The target is a histidine kinase from a bacterium of the family Hyphomonadaceae, and the chain modeled here may be only one domain of it. The binder is an antibody Fv, with a heavy variable chain (HC) and a light variable chain (LC).

Target sequence: MRVIDVLQGKQASLITIFADRPLAEAIALMSAHQVGSVVATDLAGKPIGIITEPDIVSVVAAGGAASLSQRLCAAMRAPAPTCDPDDSVAHALALMTRSRVRYLLAARDGRTFGLVSIGDLVKARLESAELESRVLRDMARGAVLARA

Starting binder sequence: VH: QVQLQQSDAELVKPGASVKISCKASGYTPGRNNIHWAKQKPEQGLEWIGYINLDDGETKYNEKFKGKATLTADKSSSTAYMQLNSLTSEDSAVYFCKRKNVDHWGQGTTLTVSS VL: DIQMTQSPASLSVSVGETVTITCRASENILYALAWYQQKQGKSPQLLVYAAYILEDGVPSRFSGSGSGTQYSLKINSLQSEDFGSYYCQHFLGGPNTFGGGTRLEIK

Folding the sequences together gives this model.
Amino acid sequence: MRVIDVLQGKQASLITIFADRPLAEAIALMSAHQVGSVVATDLAGKPIGIITEPDIVSVVAAGGAASLSQRLCAAMRAPAPTCDPDDSVAHALALMTRSRVRYLLAARDGRTFGLVSIGDLVKARLESAELESRVLRDMARGAVLARA
Amino acid sequence: QVQLQQSDAELVKPGASVKISCKASGYTPGRNNIHWAKQKPEQGLEWIGYINLDDGETKYNEKFKGKATLTADKSSSTAYMQLNSLTSEDSAVYFCKRKNVDHWGQGTTLTVSS
Amino acid sequence: DIQMTQSPASLSVSVGETVTITCRASENILYALAWYQQKQGKSPQLLVYAAYILEDGVPSRFSGSGSGTQYSLKINSLQSEDFGSYYCQHFLGGPNTFGGGTRLEIK
């Protein structure tokens, strides 16, 4: 199973915001879509970073509610961590673990395919493992019957 | 593709109860909340509350506590709103909506016998 | 509860004019505001969310602005299909109250 397969199953548009906008707007955007992260862009719409709920918590913990008027670029993780849309789910999970990130931007040749979370990939791997186990049992039954 | 399909219009007598359904199709990332709103003829919208389709968490507008009960069936991705002790004041169109902002259901018209 | 005061309640304008509808929140809602259009007998349709973000498929003549407690929806070069009712709604935290609505009539 590949990252692109997971993205197609999500049917979700990439949620973006210009990096120069106030942090409070990113929070409103996360709340609107009920998501834990959004992608920050430059003026041309190119993804340049990711802002997450933990990033916001860190900013508010350090500077209180007044810090919500800061620009996203001051709080975001930049550059945005990326993977290839053709990477396997297992490879992407390994990358998240090594890099200590919970989100990856799937991108290739300047084109953005979407954003995947560690939860998305874990769910996909668990579902794939369950399906594979069922297929292997069916193949084993078929081989036994054929020899009979 | 995200769609919300609500149950058909209801005509009921005062004092009865009714259960309106909202079936969600399509996957959505993040918290899977279904919000409910009431709209009386030629009047504004009132927020009733929400239920999370995955974990069953609810939140109600205090005005509707005791009137509305929100439940969910995770396996069918369906939210339900039960309205109790119906009066003519409950006659309205009831909408479901996914998350804080997203698609609205088509609405369910409830008519309590006048 | 956060109260939303929407103005004007109704407005008659000609095609081609620019319209501004406003919503005032009783407290800071931190851009957590959506605008909806509702045609008679239909479900509300999302126009703008997070105060500024235009929903996909919504014409660029619509725009949102504001911060804190004051927010506006602007319709440039009004078209005949723009008549109907408009509502704001905050979603900072519940209850997620609506504004009273604005009925936009084409003169």

Residues are numbered sequentially along each chain, so antibody positions do not follow a standard antibody scheme. The structures and the binding outcomes alike are computed, and none of them has been tested at the bench.

The site on the target is built mostly from helices. Small and greasy residues (Ala24, Ala28, Leu29, Ala32, with Leu68 nearby) form its apolar part. Around them lie charged and polar groups: Lys10, Arg21, Glu25, Ser31, His33, Gln34, Asp120 and Lys123. Thr16 and Ile17 add a short stretch of strand. A binder here has to cover an apolar surface while satisfying charges of both signs. The starting antibody serves as the first parent, but the model does not place it on the target with any confidence, so its contacts cannot be read reliably.

Judged against the parent, the mutant with glutamine in place of HC Lys99, in CDR-H3, confers diminished predicted binding to the target. Neither version has a trustworthy pose, so no contact accounts for the drop. The replacement removes a positive charge while keeping a polar side chain, and losing that charge may be what hurts. The parent stays as it is.

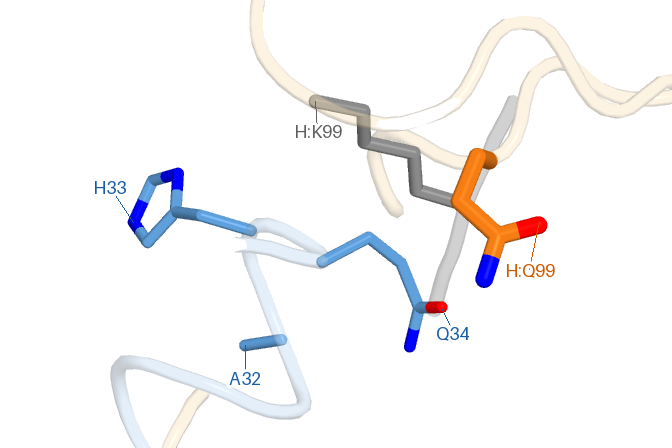
Glutamine (orange) replaces HC Lys99 (gray), shown with target residues Ala32, His33 and Gln34 (blue). Throughout, dashed lines are the polar contacts of just the one model drawn; the text goes by what most predictions agree on, which may be fewer bonds.

The next mutant carries two replacements, tryptophan in place of HC Tyr27 in CDR-H1 and tryptophan in place of LC Tyr52 in CDR-L2. Its predicted binding is worse than that of the parent. Both swaps keep an aromatic ring but make it bulkier and remove the tyrosine hydroxyl. With no reliable pose before or after, the contacts do not say which replacement matters, and the parent is retained.

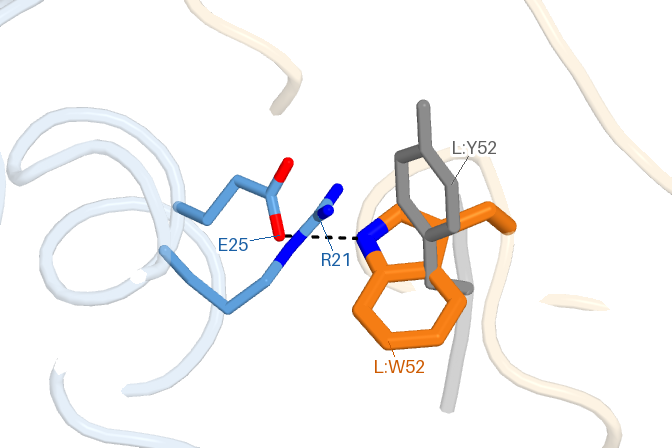
Tryptophan replaces LC Tyr52, shown with target residues Arg21 and Glu25.

Asparagine in place of HC Arg31, in CDR-H1, comes next. One would expect this mutant, compared with the parent, to bind the target more weakly. The long, positively charged side chain gives way to a short neutral one, and reduced reach or lost charge is a plausible cause. No dependable contacts exist on either side of the comparison to confirm it. The mutant is set aside.

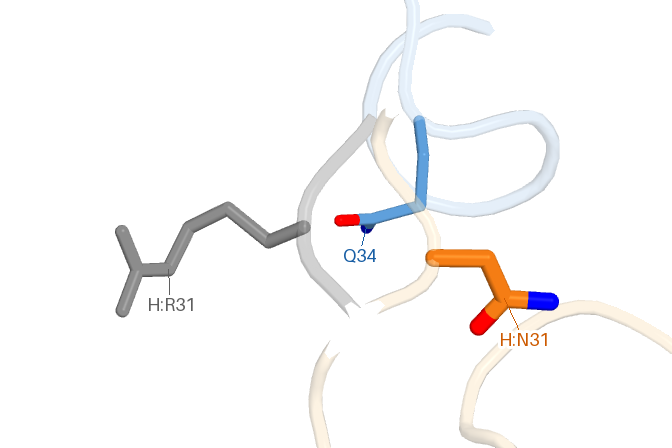
Asparagine replaces HC Arg31, with the old binder laid onto the new pose and target residue Gln34 drawn.

With tyrosine in place of the same HC Arg31, the predicted association of this binder with the target seems to deteriorate. Tyrosine restores bulk but not the positive charge, so size alone does not appear to be enough at this position. Again the pose is too uncertain to show what is lost, and arginine remains in the parent.

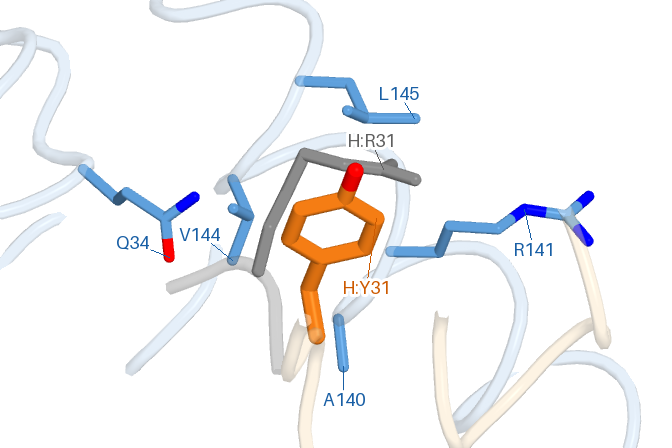
Tyrosine replaces HC Arg31, with the old binder laid onto the new pose and target residues Gln34, Ala140, Arg141, Val144 and Leu145 drawn.

Per the model, leucine in place of LC Ala32 in CDR-L1, together with arginine in place of LC Ala50 in CDR-L2, probably lowers affinity for the target. Both replacements put a larger side chain where a methyl group was, and the second also adds a charge. Crowding is a reasonable suspicion, but the model gives no firm contacts for either residue, and the two effects cannot be separated. The parent keeps both alanines.

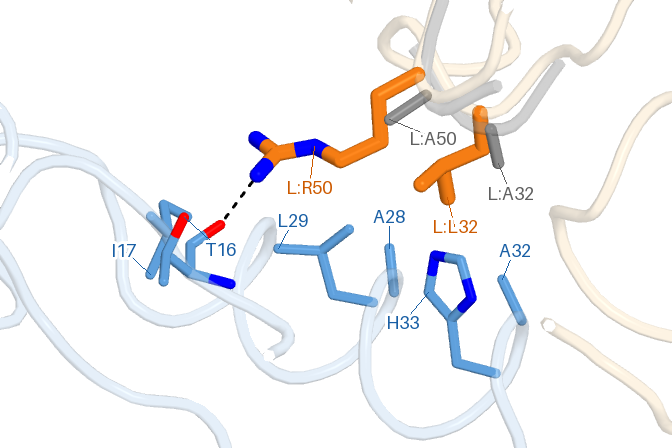
Leucine replaces LC Ala32 and arginine replaces LC Ala50, with the old binder laid onto the new pose and target residues Thr16, Ile17, Ala28, Leu29, Ala32 and His33 drawn.

Judged against the parent, proline in place of HC Lys99 confers diminished predicted binding. This is the CDR-H3 position already tried as glutamine. Proline lacks the positive charge too, and it also stiffens the backbone. The shared feature of the two mutants is the missing charge, which fits a role for lysine here without proving one. The parent is unchanged.

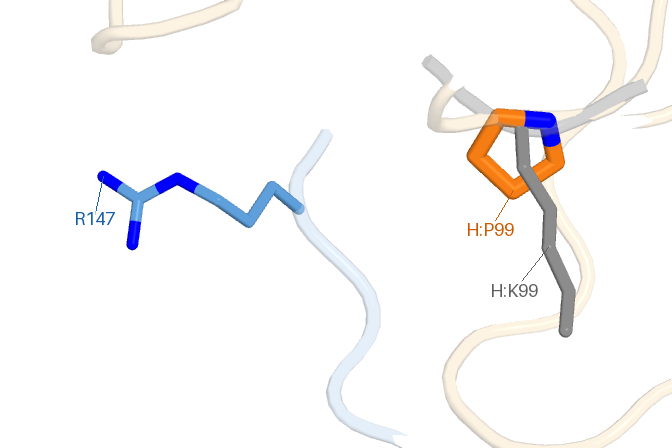
Proline replaces HC Lys99, with the old binder laid onto the new pose and target residue Arg147 drawn.

A double mutant follows, with histidine in place of LC Tyr31 in CDR-L1 and asparagine in place of LC Phe91 in CDR-L3. Its predicted binding is worse than that of the parent. Both positions become more polar, and the second loses its aromatic ring, which may suit the apolar part of the site poorly. No settled pose supports a finer reading, and neither replacement can be blamed alone. Both original residues stay.

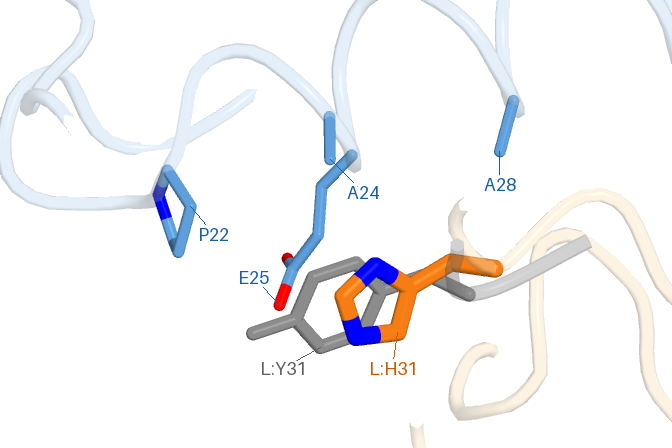
Histidine replaces LC Tyr31, shown with target residues Pro22, Ala24, Glu25 and Ala28.

Phenylalanine in place of LC Tyr31 tests the same CDR-L1 position by itself. One would expect this mutant to bind the target about as tightly as the parent. The ring is kept and only the hydroxyl goes, so the hydroxyl seems to contribute little. The contacts themselves remain unresolved. With nothing gained, tyrosine stays in the parent.

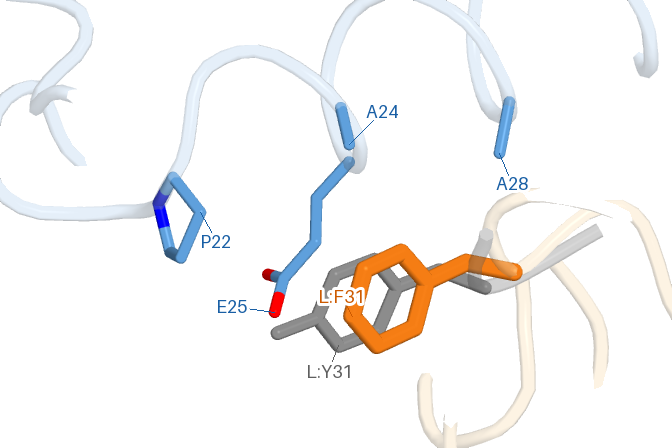
Phenylalanine replaces LC Tyr31, shown with target residues Pro22, Ala24, Glu25 and Ala28.

With tyrosine in place of LC Ile53, in CDR-L2, the predicted association with the target seems to improve. The isoleucine had no reliable contacts to describe. The new tyrosine is placed with more confidence: it hydrogen-bonds to target Glu25 and lies against Glu25 and Leu29. A side chain that is both aromatic and able to hydrogen-bond plausibly suits a spot where an acid sits beside a leucine. This mutant becomes the new parent.

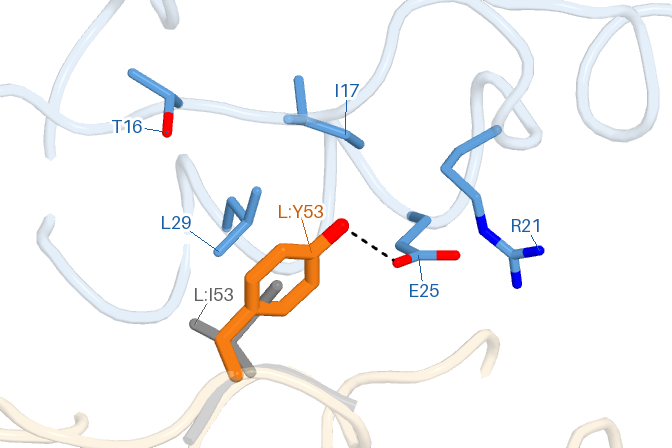
Tyrosine replaces LC Ile53, shown with target residues Thr16, Ile17, Arg21, Glu25 and Leu29.

Per the model, aspartate in place of HC Asn33, in CDR-H1, probably lowers affinity for the target. In the parent, Asn33 hydrogen-bonds to target Gln34. In the mutant, that region no longer has a dependable pose. The two side chains are close in size, so the added negative charge is the likeliest culprit. The parent keeps asparagine.

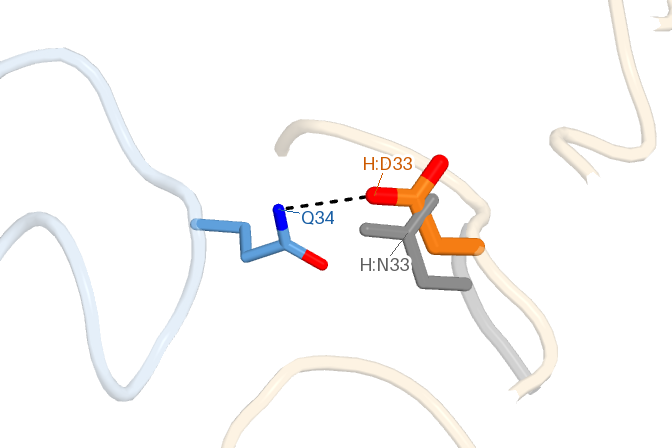
Aspartate replaces HC Asn33, shown with target residue Gln34.

Judged against the parent, phenylalanine in place of HC Asp102 in CDR-H3, combined with lysine in place of LC Leu92 in CDR-L3, confers improved predicted binding. Asp102 has no lasting contact with the target, whereas Phe102 stacks its bulk against target His33. LC residue 92 touches nothing steadily before or after. Nearby, HC Asn100 gives up its packing against target Ala32. An aromatic ring in place of an acid plausibly helps beside the histidine, but the lysine was never tried alone, so the gain belongs to the pair. Both replacements pass into the new parent.

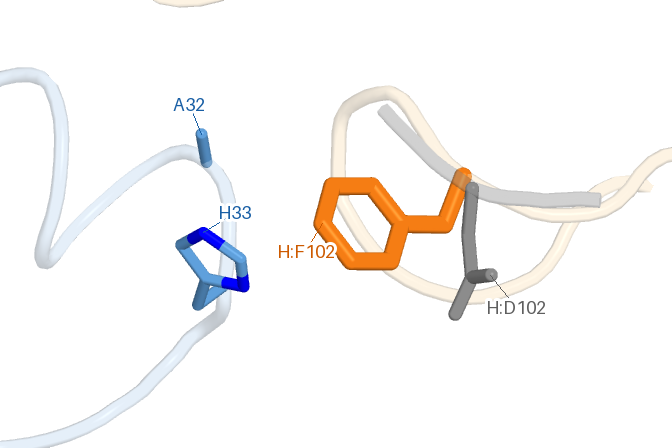
Phenylalanine replaces HC Asp102, shown with target residues Ala32 and His33.

Next is tyrosine in place of HC Pro29, in CDR-H1. Predicted binding of this mutant is on par with that of the parent. The proline rests against target Ala12, while the tyrosine rests against target Lys10 instead. HC Asn33 loses its hydrogen bond to target Gln34 along the way. The new contact may simply offset the lost one. The parent carries on with proline.

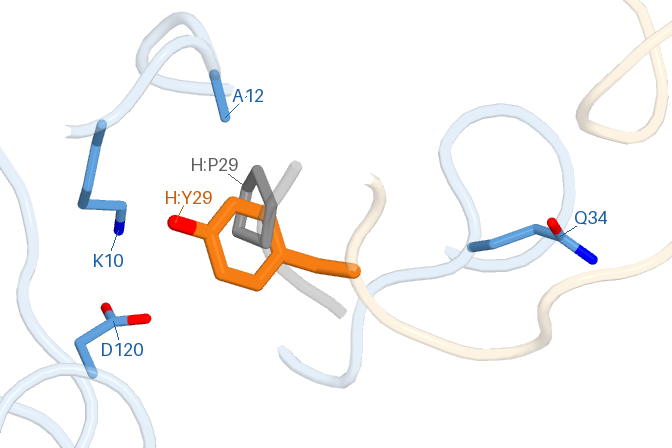
Tyrosine replaces HC Pro29, shown with target residues Lys10, Ala12, Gln34 and Asp120.

A further mutant combines asparagine in place of HC Arg31 with isoleucine in place of LC Tyr53, undoing the earlier CDR-L2 change. One would expect it to bind the target far more weakly than the parent. In the parent, Arg31 packs against target Gln34 and the two backbones share a hydrogen bond, while Tyr53 holds Glu25 and Leu29 as before. Neither replacement has a confident position. Isoleucine cannot make the side-chain hydrogen bond that tyrosine makes, and asparagine is shorter and uncharged, so both may contribute. The parent stands.

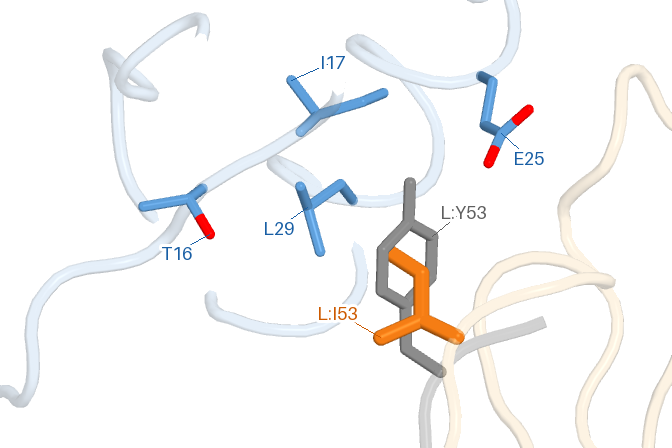
Isoleucine replaces LC Tyr53, shown with target residues Thr16, Ile17, Glu25 and Leu29.

With serine in place of HC Phe102 and methionine in place of LC Tyr53, the predicted association with the target seems to deteriorate. Ser102 loses the packing against target His33. Met53 gives up the hydrogen bond to Glu25 and only grazes Thr16 and Leu29. LC Leu30 also leaves Ala24, and LC Tyr31 leaves Pro22. There are gains: HC Asn100 packs against Ala32 and Gln34, and the HC Val101 backbone hydrogen-bonds to that of Ala32. These evidently do not compensate, though the share of each replacement is unknown. Both aromatic residues remain in the parent.

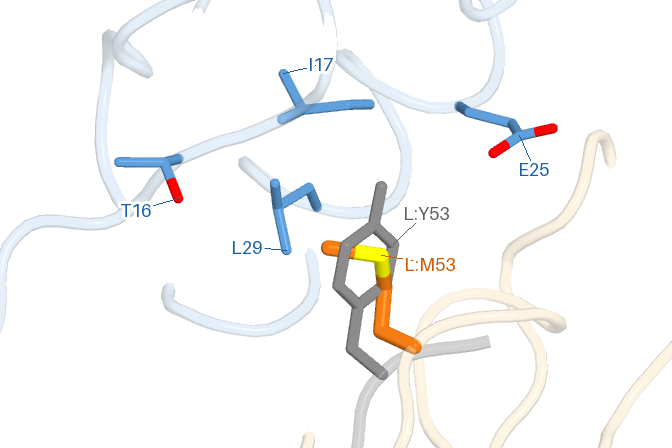
Methionine replaces LC Tyr53, shown with target residues Thr16, Ile17, Glu25 and Leu29.

Per the model, arginine in place of LC Tyr52, in CDR-L2, probably boosts affinity for the target. The tyrosine makes only glancing contact with target Arg21 and Glu25. The arginine forms a salt bridge with Glu25 and packs against it, although it also brings a like charge close to Arg21. The attraction to the acid presumably outweighs that repulsion. Arginine is carried forward in the new parent.

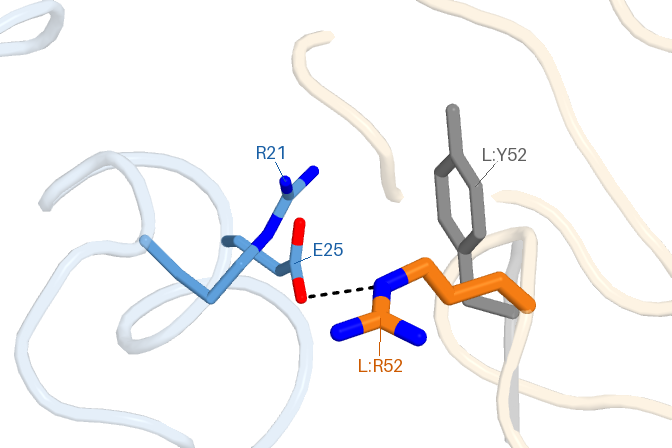
Arginine replaces LC Tyr52, shown with target residues Arg21 and Glu25.

Judged against this parent, arginine in place of LC Leu30 in CDR-L1, together with lysine in place of LC Arg52, confers much diminished predicted binding. Leu30 packs against target Ala24 in the parent, and Arg52 holds its salt bridge with Glu25. Neither new side chain is confidently placed. Lysine keeps the positive charge at 52, so a charged side chain replacing an apolar one at 30 is a plausible source of much of the loss, but the pair leaves this open. The parent is kept.

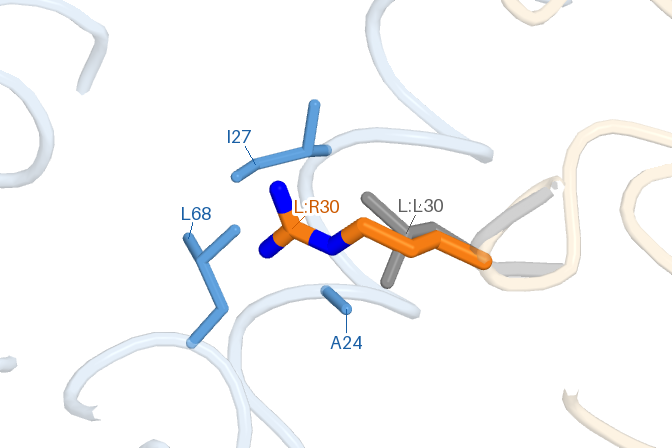
Arginine replaces LC Leu30, with the mutant laid onto the earlier design's pose and target residues Ala24, Ile27 and Leu68 drawn.

The best design is therefore the parent of that last mutant. It differs from the starting antibody by phenylalanine at HC 102 and by arginine, tyrosine and lysine at LC 52, 53 and 92. It is predicted to bind far better than the start, through an interface modeled with moderate confidence.

Final binder sequence: VH: QVQLQQSDAELVKPGASVKISCKASGYTPGRNNIHWAKQKPEQGLEWIGYINLDDGETKYNEKFKGKATLTADKSSSTAYMQLNSLTSEDSAVYFCKRKNVFHWGQGTTLTVSS VL: DIQMTQSPASLSVSVGETVTITCRASENILYALAWYQQKQGKSPQLLVYAARYLEDGVPSRFSGSGSGTQYSLKINSLQSEDFGSYYCQHFKGGPNTFGGGTRLEIK

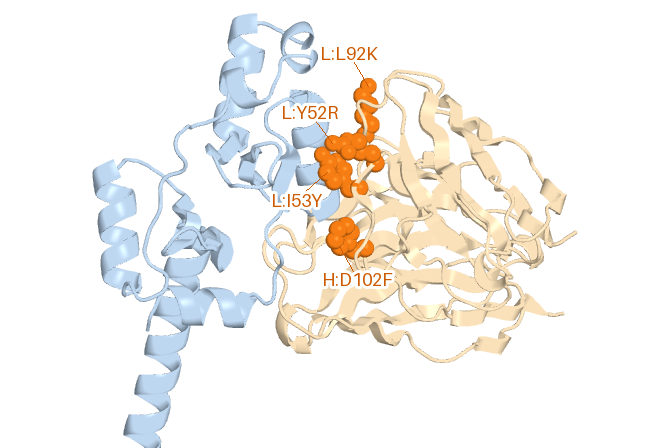
The whole final complex, with the target in pale blue, the binder in pale orange, and the side chains that differ from the start as orange spheres.

What the predictions favor is a light chain that grips Glu25 and covers the alanine-rich helix surface. LC 53 wants tyrosine, which hydrogen-bonds to Glu25 and packs on Leu29; isoleucine lacks that bond, and methionine fared poorly in company with another change. LC 52 favors arginine, paired with Glu25 despite nearby Arg21. Lysine there is doubtful, having been tried only alongside the change at LC 30. That neighbor, leucine in the best design, suits Ala24 and is best left apolar. LC 31 wants an aromatic ring, with or without a hydroxyl, against Pro22, Ala24 and Glu25. LC Ala50 and Phe91 sit on the apolar surface, and making the first large and charged or the second polar looks unwise, though each was tested only within a pair.

On the heavy chain, Lys99 merits keeping: in the final model its side chain hydrogen-bonds to the backbone of His33, and neither glutamine nor proline replaces it well. Phenylalanine at HC 102 packs on Ala32 and His33, and is favored over aspartate or serine with the caution that both comparisons involved a second change. HC Arg31 and Asn33 also resist replacement, even though the final model shows no firm contact for either, while HC 29 tolerates proline or tyrosine. The things to avoid are a negative charge at HC 33, the loss of arginine at HC 31, and any swap that leaves Glu25 without its partners.